# Side-chain replacements in a minibinder against a choloylglycine hydrolase/NAAA protein

The target was a choloylglycine hydrolase/NAAA C-terminal domain-containing protein from Eubacteriales.

Target sequence: MPQIEAGNASETYWGNIQLKPFGQGAGTRLLPGGYTSPERFVKTAYQKTHIPLPKNRIEAVMAVFHLMESVSIPKGVIITERNTYDYTQYAALMNTHTCEYFFRTYDNSQIATASLWDRYEYSVRPICLGKLNRPVVFEKVPNP

Starting binder: MKKYLEFSLDDLYFLNSDSFQDSSLDDLELYSYRDKDGYAGFIVEDKKTNEEIFALKLGSDGKYYHIYN

Backbone model:
Amino acid sequence: MPQIEAGNASETYWGNIQLKPFGQGAGTRLLPGGYTSPERFVKTAYQKTHIPLPKNRIEAVMAVFHLMESVSIPKGVIITERNTYDYTQYAALMNTHTCEYFFRTYDNSQIATASLWDRYEYSVRPICLGKLNRPVVFEKVPNP
Amino acid sequence: MKKYLEFSLDDLYFLNSDSFQDSSLDDLELYSYRDKDGYAGFIVEDKKTNEEIFALKLGSDGKYYHIYN
């Protein structure tokens, strides 16, 4: 998909309210903004083809999580047929080259990681690595 | 190296609330396995029911397969 230029938008309305961009804010209004599976796929595909090539592993993981966050569903905005909330409870990335697994949950955005090859001995049954939904602790900025 | 910097859309996994219909996020645990036959993977399991919610399993072709329950 070609890259969309910033500020290249016609008039956009939400009902009878005209949505006027502030500067270059109109550049991606032609991308789907909804949370249906096809919409999230199209948005993700566009972003993947245009994000800059990361320089290292950390940048790559962070870039992917930025992409996944852009299509994540906040709790409360969608109700299922069962009258429950449909929201993104868990997002994960598997690096198939390094066999590294990165994930975060709705309640803890700190990225956690595990690797299949670094420490897992053969075992008769799966080994518990802990709770998926880990407690969040706010890191305090140190005083000088 | 570029192989660490590339990803496929199939490498991205989202677990929406429909996958957790009868489970609480706080009851889910992460497991890993590596069996004697060379199969390996990650499993998310509900610790109250002992049911597998989903899994990422390494196939013989070297690709991960995502399995929902």

However plausible they look, all structures and binding effects here were computed, not measured.

## Round 1

L12F, L25R and Y31N likely made a poorer binder than the starting design, which remained the template. F12 reached beyond target V64 to M68 and L93, and R25 formed a salt bridge with target D107. However, N31 lost target C128, and binder D22 lost its salt bridge to target R82. No replacement could be blamed individually.

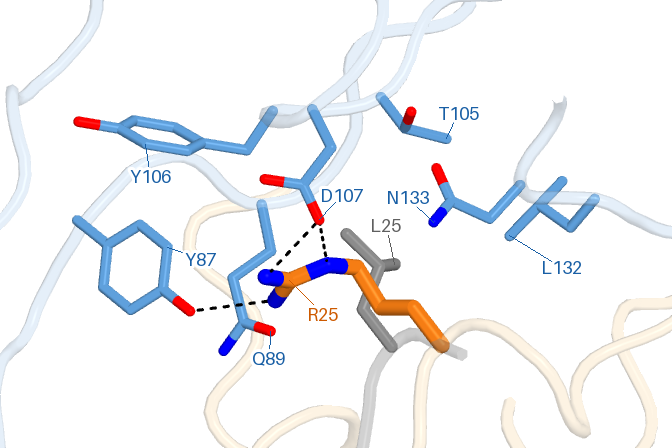
L25R near target Y87, D107 and N133, with the old side chain gray, the new one orange and target residues blue. In every panel, a dashed line is a polar contact in that particular model; the description keeps to bonds found in a majority of the models.

## Round 2

What L15Q and N16V did, basically, was boost predicted binding. Both first-strand positions had only grazed the target. Now Q15 hydrogen-bonded to target Y90 and paired backbones with A92, while V16 rested against target M68 and T88. The pair probably seated the strand better, and both entered the template.

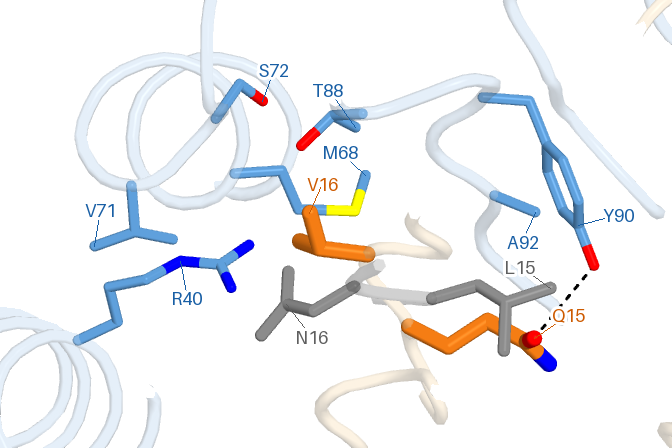
L15Q and N16V near target M68, T88, Y90 and A92, with the old binder overlaid on the new pose.

## Round 3

With Y13H, L30M and L56Q applied, binding was predicted to weaken sharply. H13 and Q56 kept their predecessors' contacts, while M30, in the second strand, traded target Y101 for L132. That shift, or placing polar glutamine against the target's greasy M94, may have hurt.

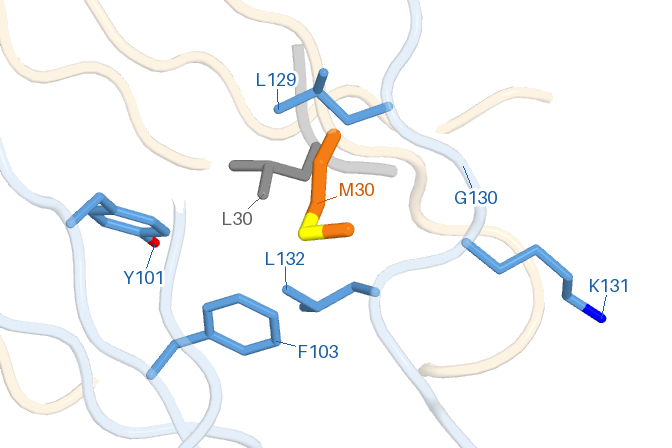
L30M among target Y101, F103, L129 and L132.

## Round 4

The binder received Y13P, Q15F and Y31H, and the computed outcome was a decline. Proline has no amide hydrogen, which probably explained the lost backbone bond to target M94. F15 gave up the bonds to target Y90 and A92 for packing against V64 and L93. H31 kept the tyrosine's partners.

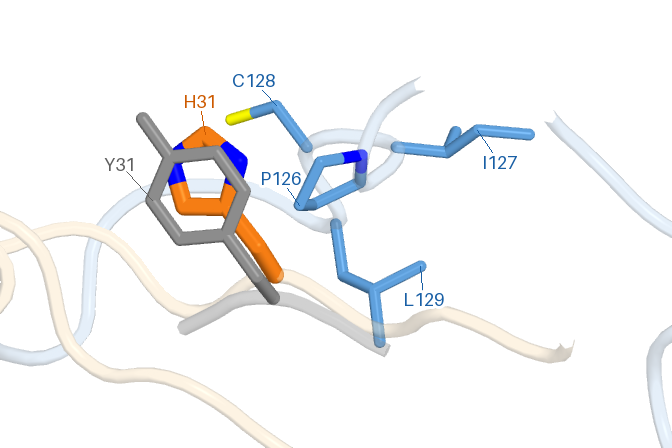
Y31H beside target P126, I127 and C128.

## Round 5

With F7Y and D26Y, predicted affinity was lower than the template's. Loop residue F7 had lain against target F41, T44 and K48, whereas tyrosine found no stable partner. Y26 escaped the like charge of target D107 and touched Q89, but sacrificed a hydrogen bond to N133.

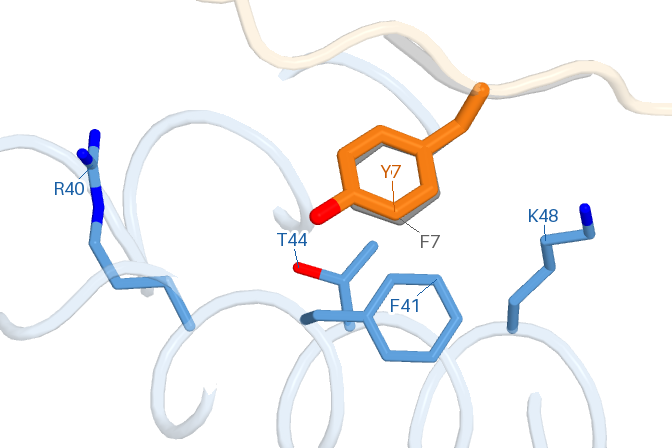
F7Y with target F41, T44 and K48.

## Round 6

V16L likely gave a poorer binder than the template. Leucine kept target M68 and T88 and added V71 and A91, but binder F7 and F14 both lost target K48. The longer side chain may have nudged the strand, buying local packing at a cost elsewhere.

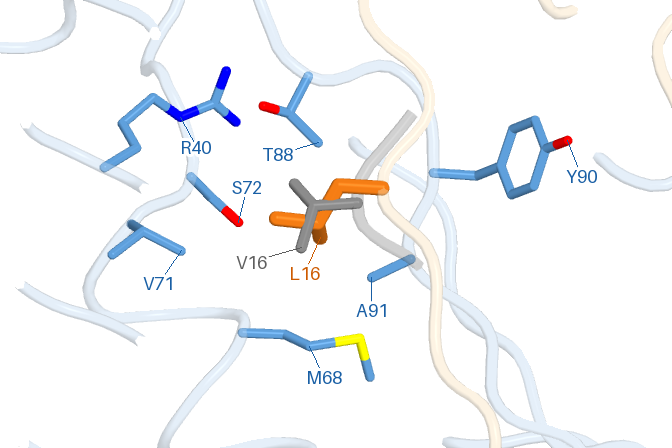
V16L among target M68, V71, T88 and A91.

## Round 7

Basically, V16D, S17A and F42I reduced modelled binding. D16 exchanged target M68 for a salt bridge with R40, and A17 preserved the backbone pairing. In the third strand, F42 had spanned target M94, Y101, A114, S115, L116 and L129; isoleucine reached only Y101 and L116. Lost hydrophobic coverage was a plausible cause.

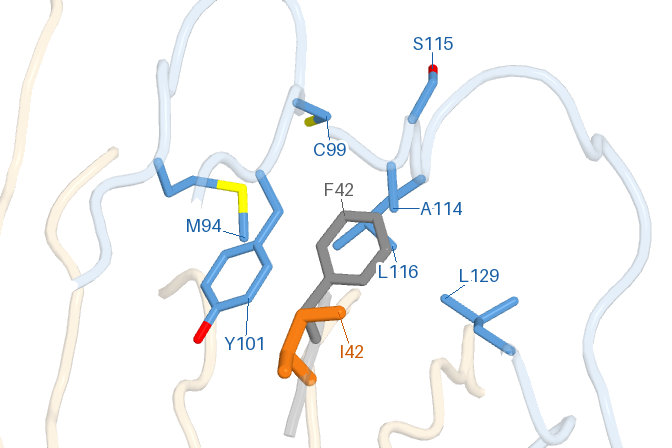
F42I facing target M94, Y101, L116 and L129.

## Round 8

Once L30R was applied, the binder's hold was expected to weaken greatly. The backbone bonds to target L129 and G130 survived, but the side chain left target Y101 and lay among F103, L129 and L132. Putting a charge in such oily surroundings was probably expensive.

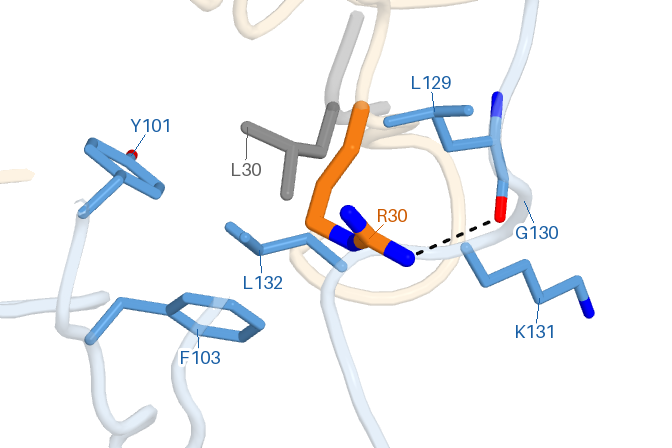
L30R among target Y101, F103, L129 and L132.

## Round 9

The replacements were L30I and V44L, and the predicted result was a decline. I30 swapped target Y101 for L132, while L44 kept target Y90 and L132. With both side chains meeting that same target leucine, crowding was possible, though neither was tested alone.

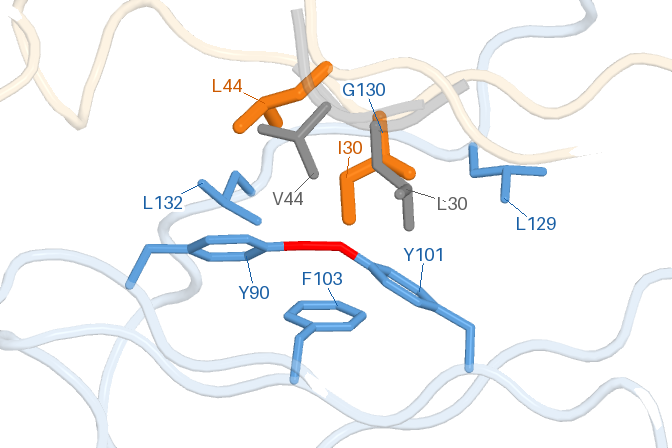
L30I and V44L near target Y90, Y101 and L132.

## Round 10

Next came L25Y and K36M, which lowered computed affinity. Y25 added target Y87 and hydrogen bonds to Q89 and D107, and M36 stayed on target Y122. Binder S19, however, lost its bonds to the target backbone at Y85 and Y87, so loop rearrangement may have outweighed the gains.

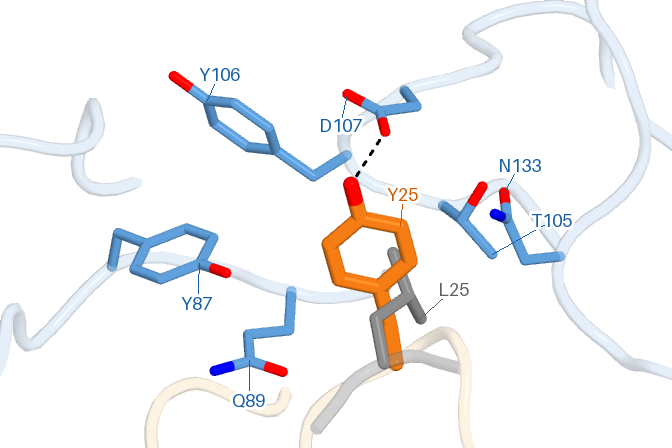
L25Y near target Y87, Q89 and D107.

## Round 11

S8E and Y64W left the binder likely on par with the template, and neither was kept. E8 retained a backbone bond to target K48. W64, in the fifth strand, moved from target W117 to M94, T96, C99 and L116, a wider footprint without evident benefit.

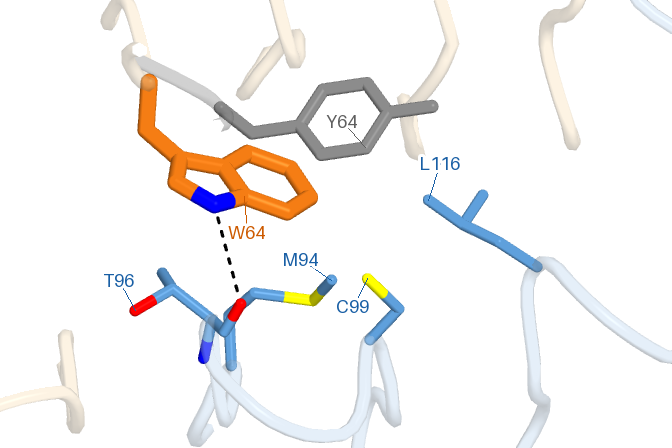
Y64W near target M94, T96, C99 and L116, with the old binder overlaid on the new pose.

## Round 12

What L9F did was boost predicted binding. The loop leucine had only brushed target I51, whereas phenylalanine leaned on target K48, presumably along its hydrocarbon stem. Elsewhere, binder F54 gained target A92 and Y101, so the benefit may not have been purely local. F9 joined the template.

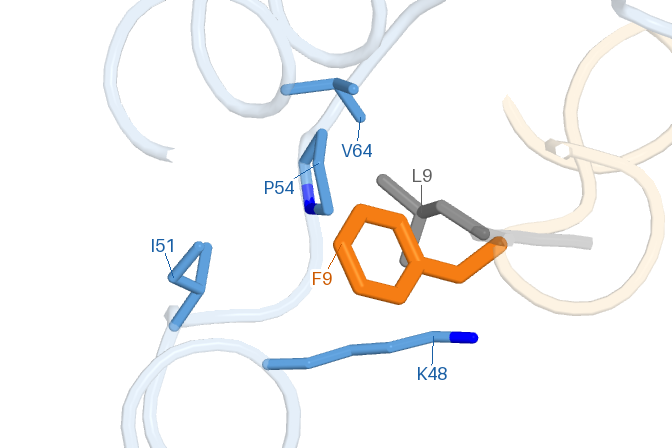
L9F near target K48 and I51, with the old binder overlaid on the new pose.

## Round 13

When V16N and S24D were applied, modelled binding weakened greatly. N16 lost valine's packing against target M68 and only skimmed R40 and T88, while D24, in a loop, had no lasting contact. An amide left without hydrogen-bond partners may have contributed.

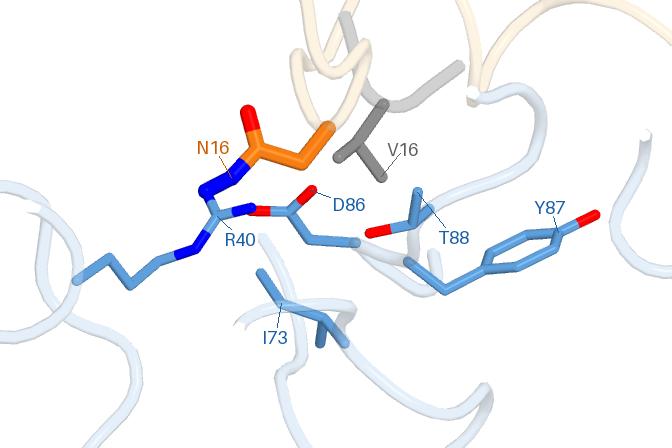
V16N near target R40 and T88, with the old binder overlaid on the new pose.

## Round 14

The binder received V16N, S24D and T49G, and the predicted outcome was an improvement. All three entered the template. This time N16 nestled against target M68 and T88, hydrogen-bonding to S72 and the M68 backbone. Neither D24 nor G49 held a steady target contact.

Only T49G, in the fourth strand, separated this design from round 13. Glycine may have let the binder settle differently, but the contacts did not show how, so the reversal deserved caution.

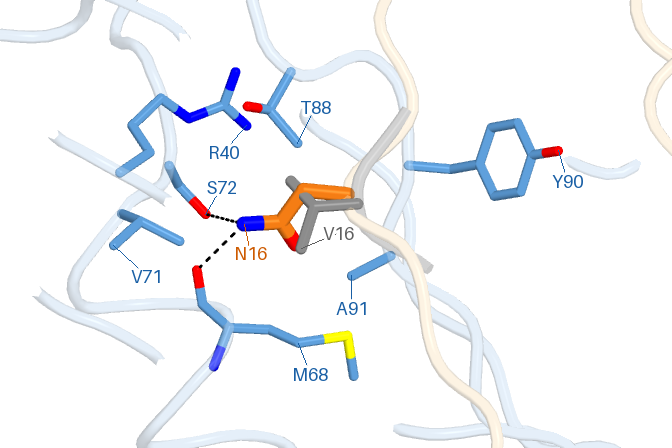
V16N among target M68, S72 and T88.

## Round 15

With F14Y, D35S and K36L, predicted affinity was neither raised nor lowered, and the template stood. Y14 covered target T44, V64, M68 and L93 just as phenylalanine had. S35 remained marginal, and L36 still met target Y122.

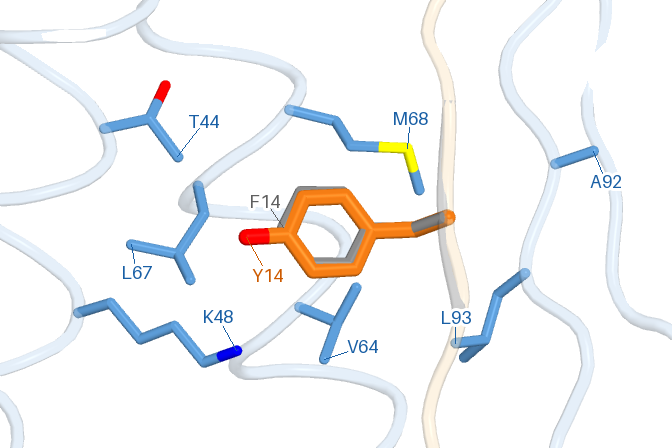
F14Y against target T44, V64, M68 and L93.

## Round 16

K36Y was likely on par with the template and was not retained. Tyrosine lay against target Y122, as lysine had, suggesting that this loop contact cared little about side-chain chemistry.

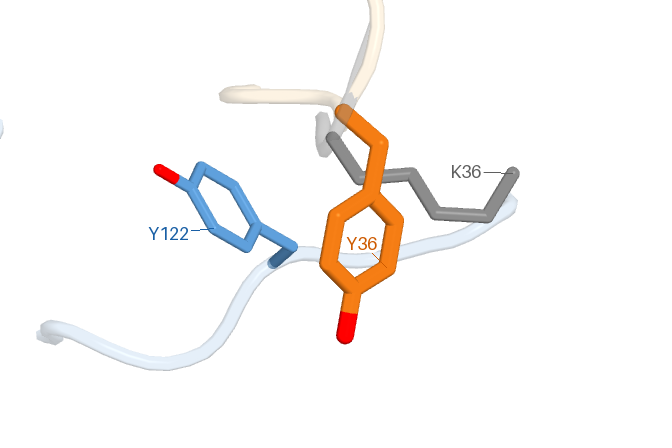
K36Y beside target Y122.

## Round 17

In essence, Y13E, S32A and K36R reduced computed binding. A32 and R36 preserved their contacts. E13 kept its backbone bond to target M94 but lost the packing against T96, making the missing ring a reasonable, unproven suspect.

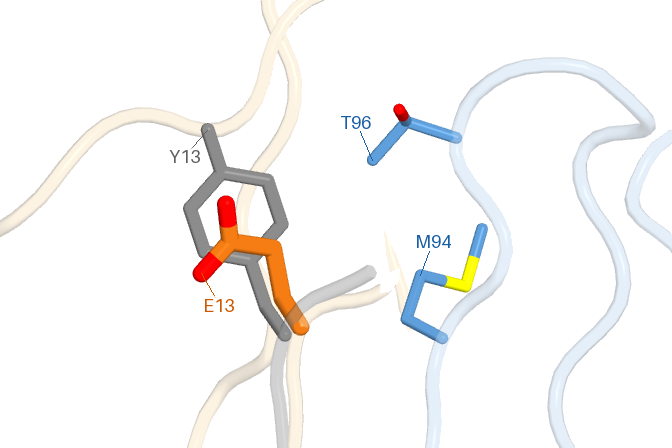
Y13E beside target M94 and T96.

## Round 18

With L5R and L30V applied, binding was expected to persist about unchanged, and neither was adopted. R5 left target N56 and hardly reached H97. V30 kept its backbone bonds and target L129 but lost Y101, F103 and L132. The contacts did not explain this tolerance, which argued against blaming earlier position 30 results on losing target Y101 alone.

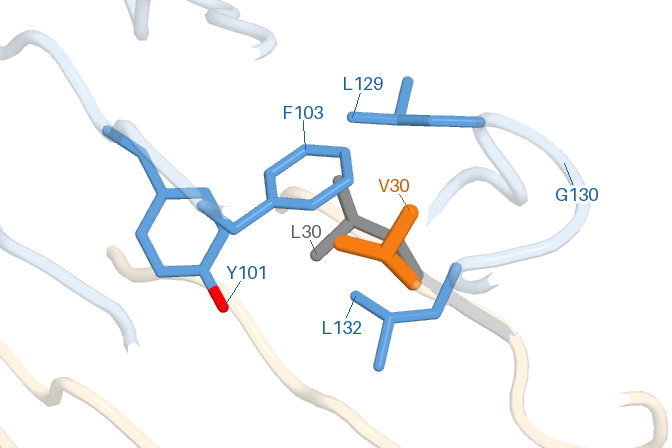
L30V with target Y101, F103, L129 and L132.

## What the predictions favored

The best design came from round 14 and was predicted to bind far better than the start. It carried L9F, L15Q, S24D and T49G, with position 16 back at its original asparagine.

Final binder: MKKYLEFSFDDLYFQNSDSFQDSDLDDLELYSYRDKDGYAGFIVEDKKGNEEIFALKLGSDGKYYHIYN

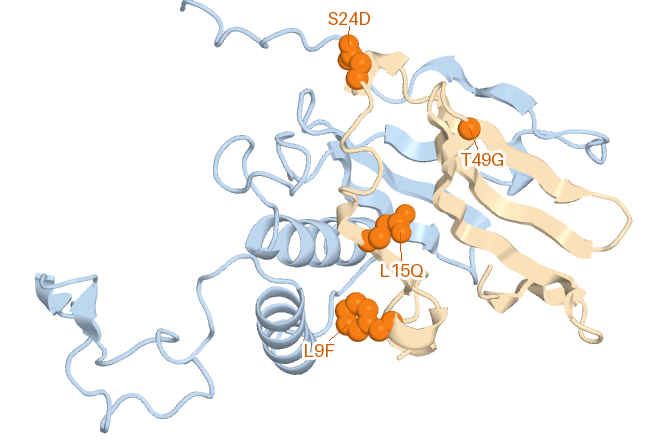
The final complex, with the target pale blue, the binder pale orange and side chains differing from the start as orange spheres.

The predictions favored a binder that paired backbones with the target along two stretches: binder 13, 15 and 17 with target M94, A92 and Q89/Y90, and binder 28 to 34 with target L132 back to S123. Around these, they favored aromatics: binder F7 and F9 near the target's A60 and V64, F14 or Y14 against target M68 and L93, Y13 on target T96, and F42 across the target patch around Y101 and L116.

Binder position 30 suited leucine, with valine apparently tolerated. Position 15 suited glutamine, introduced alongside valine at 16, while asparagine at 16 came out ahead only with G49 present, when it found hydrogen-bond partners. Position 36 accepted varied side chains.

The models disfavored arginine at binder position 30 and leucine at 16. Less certainly, since other replacements came along, they disfavored proline in the first strand, acids at 13 or 16, and a smaller residue at 42. Extra contacts at one position were no guarantee of better predicted binding.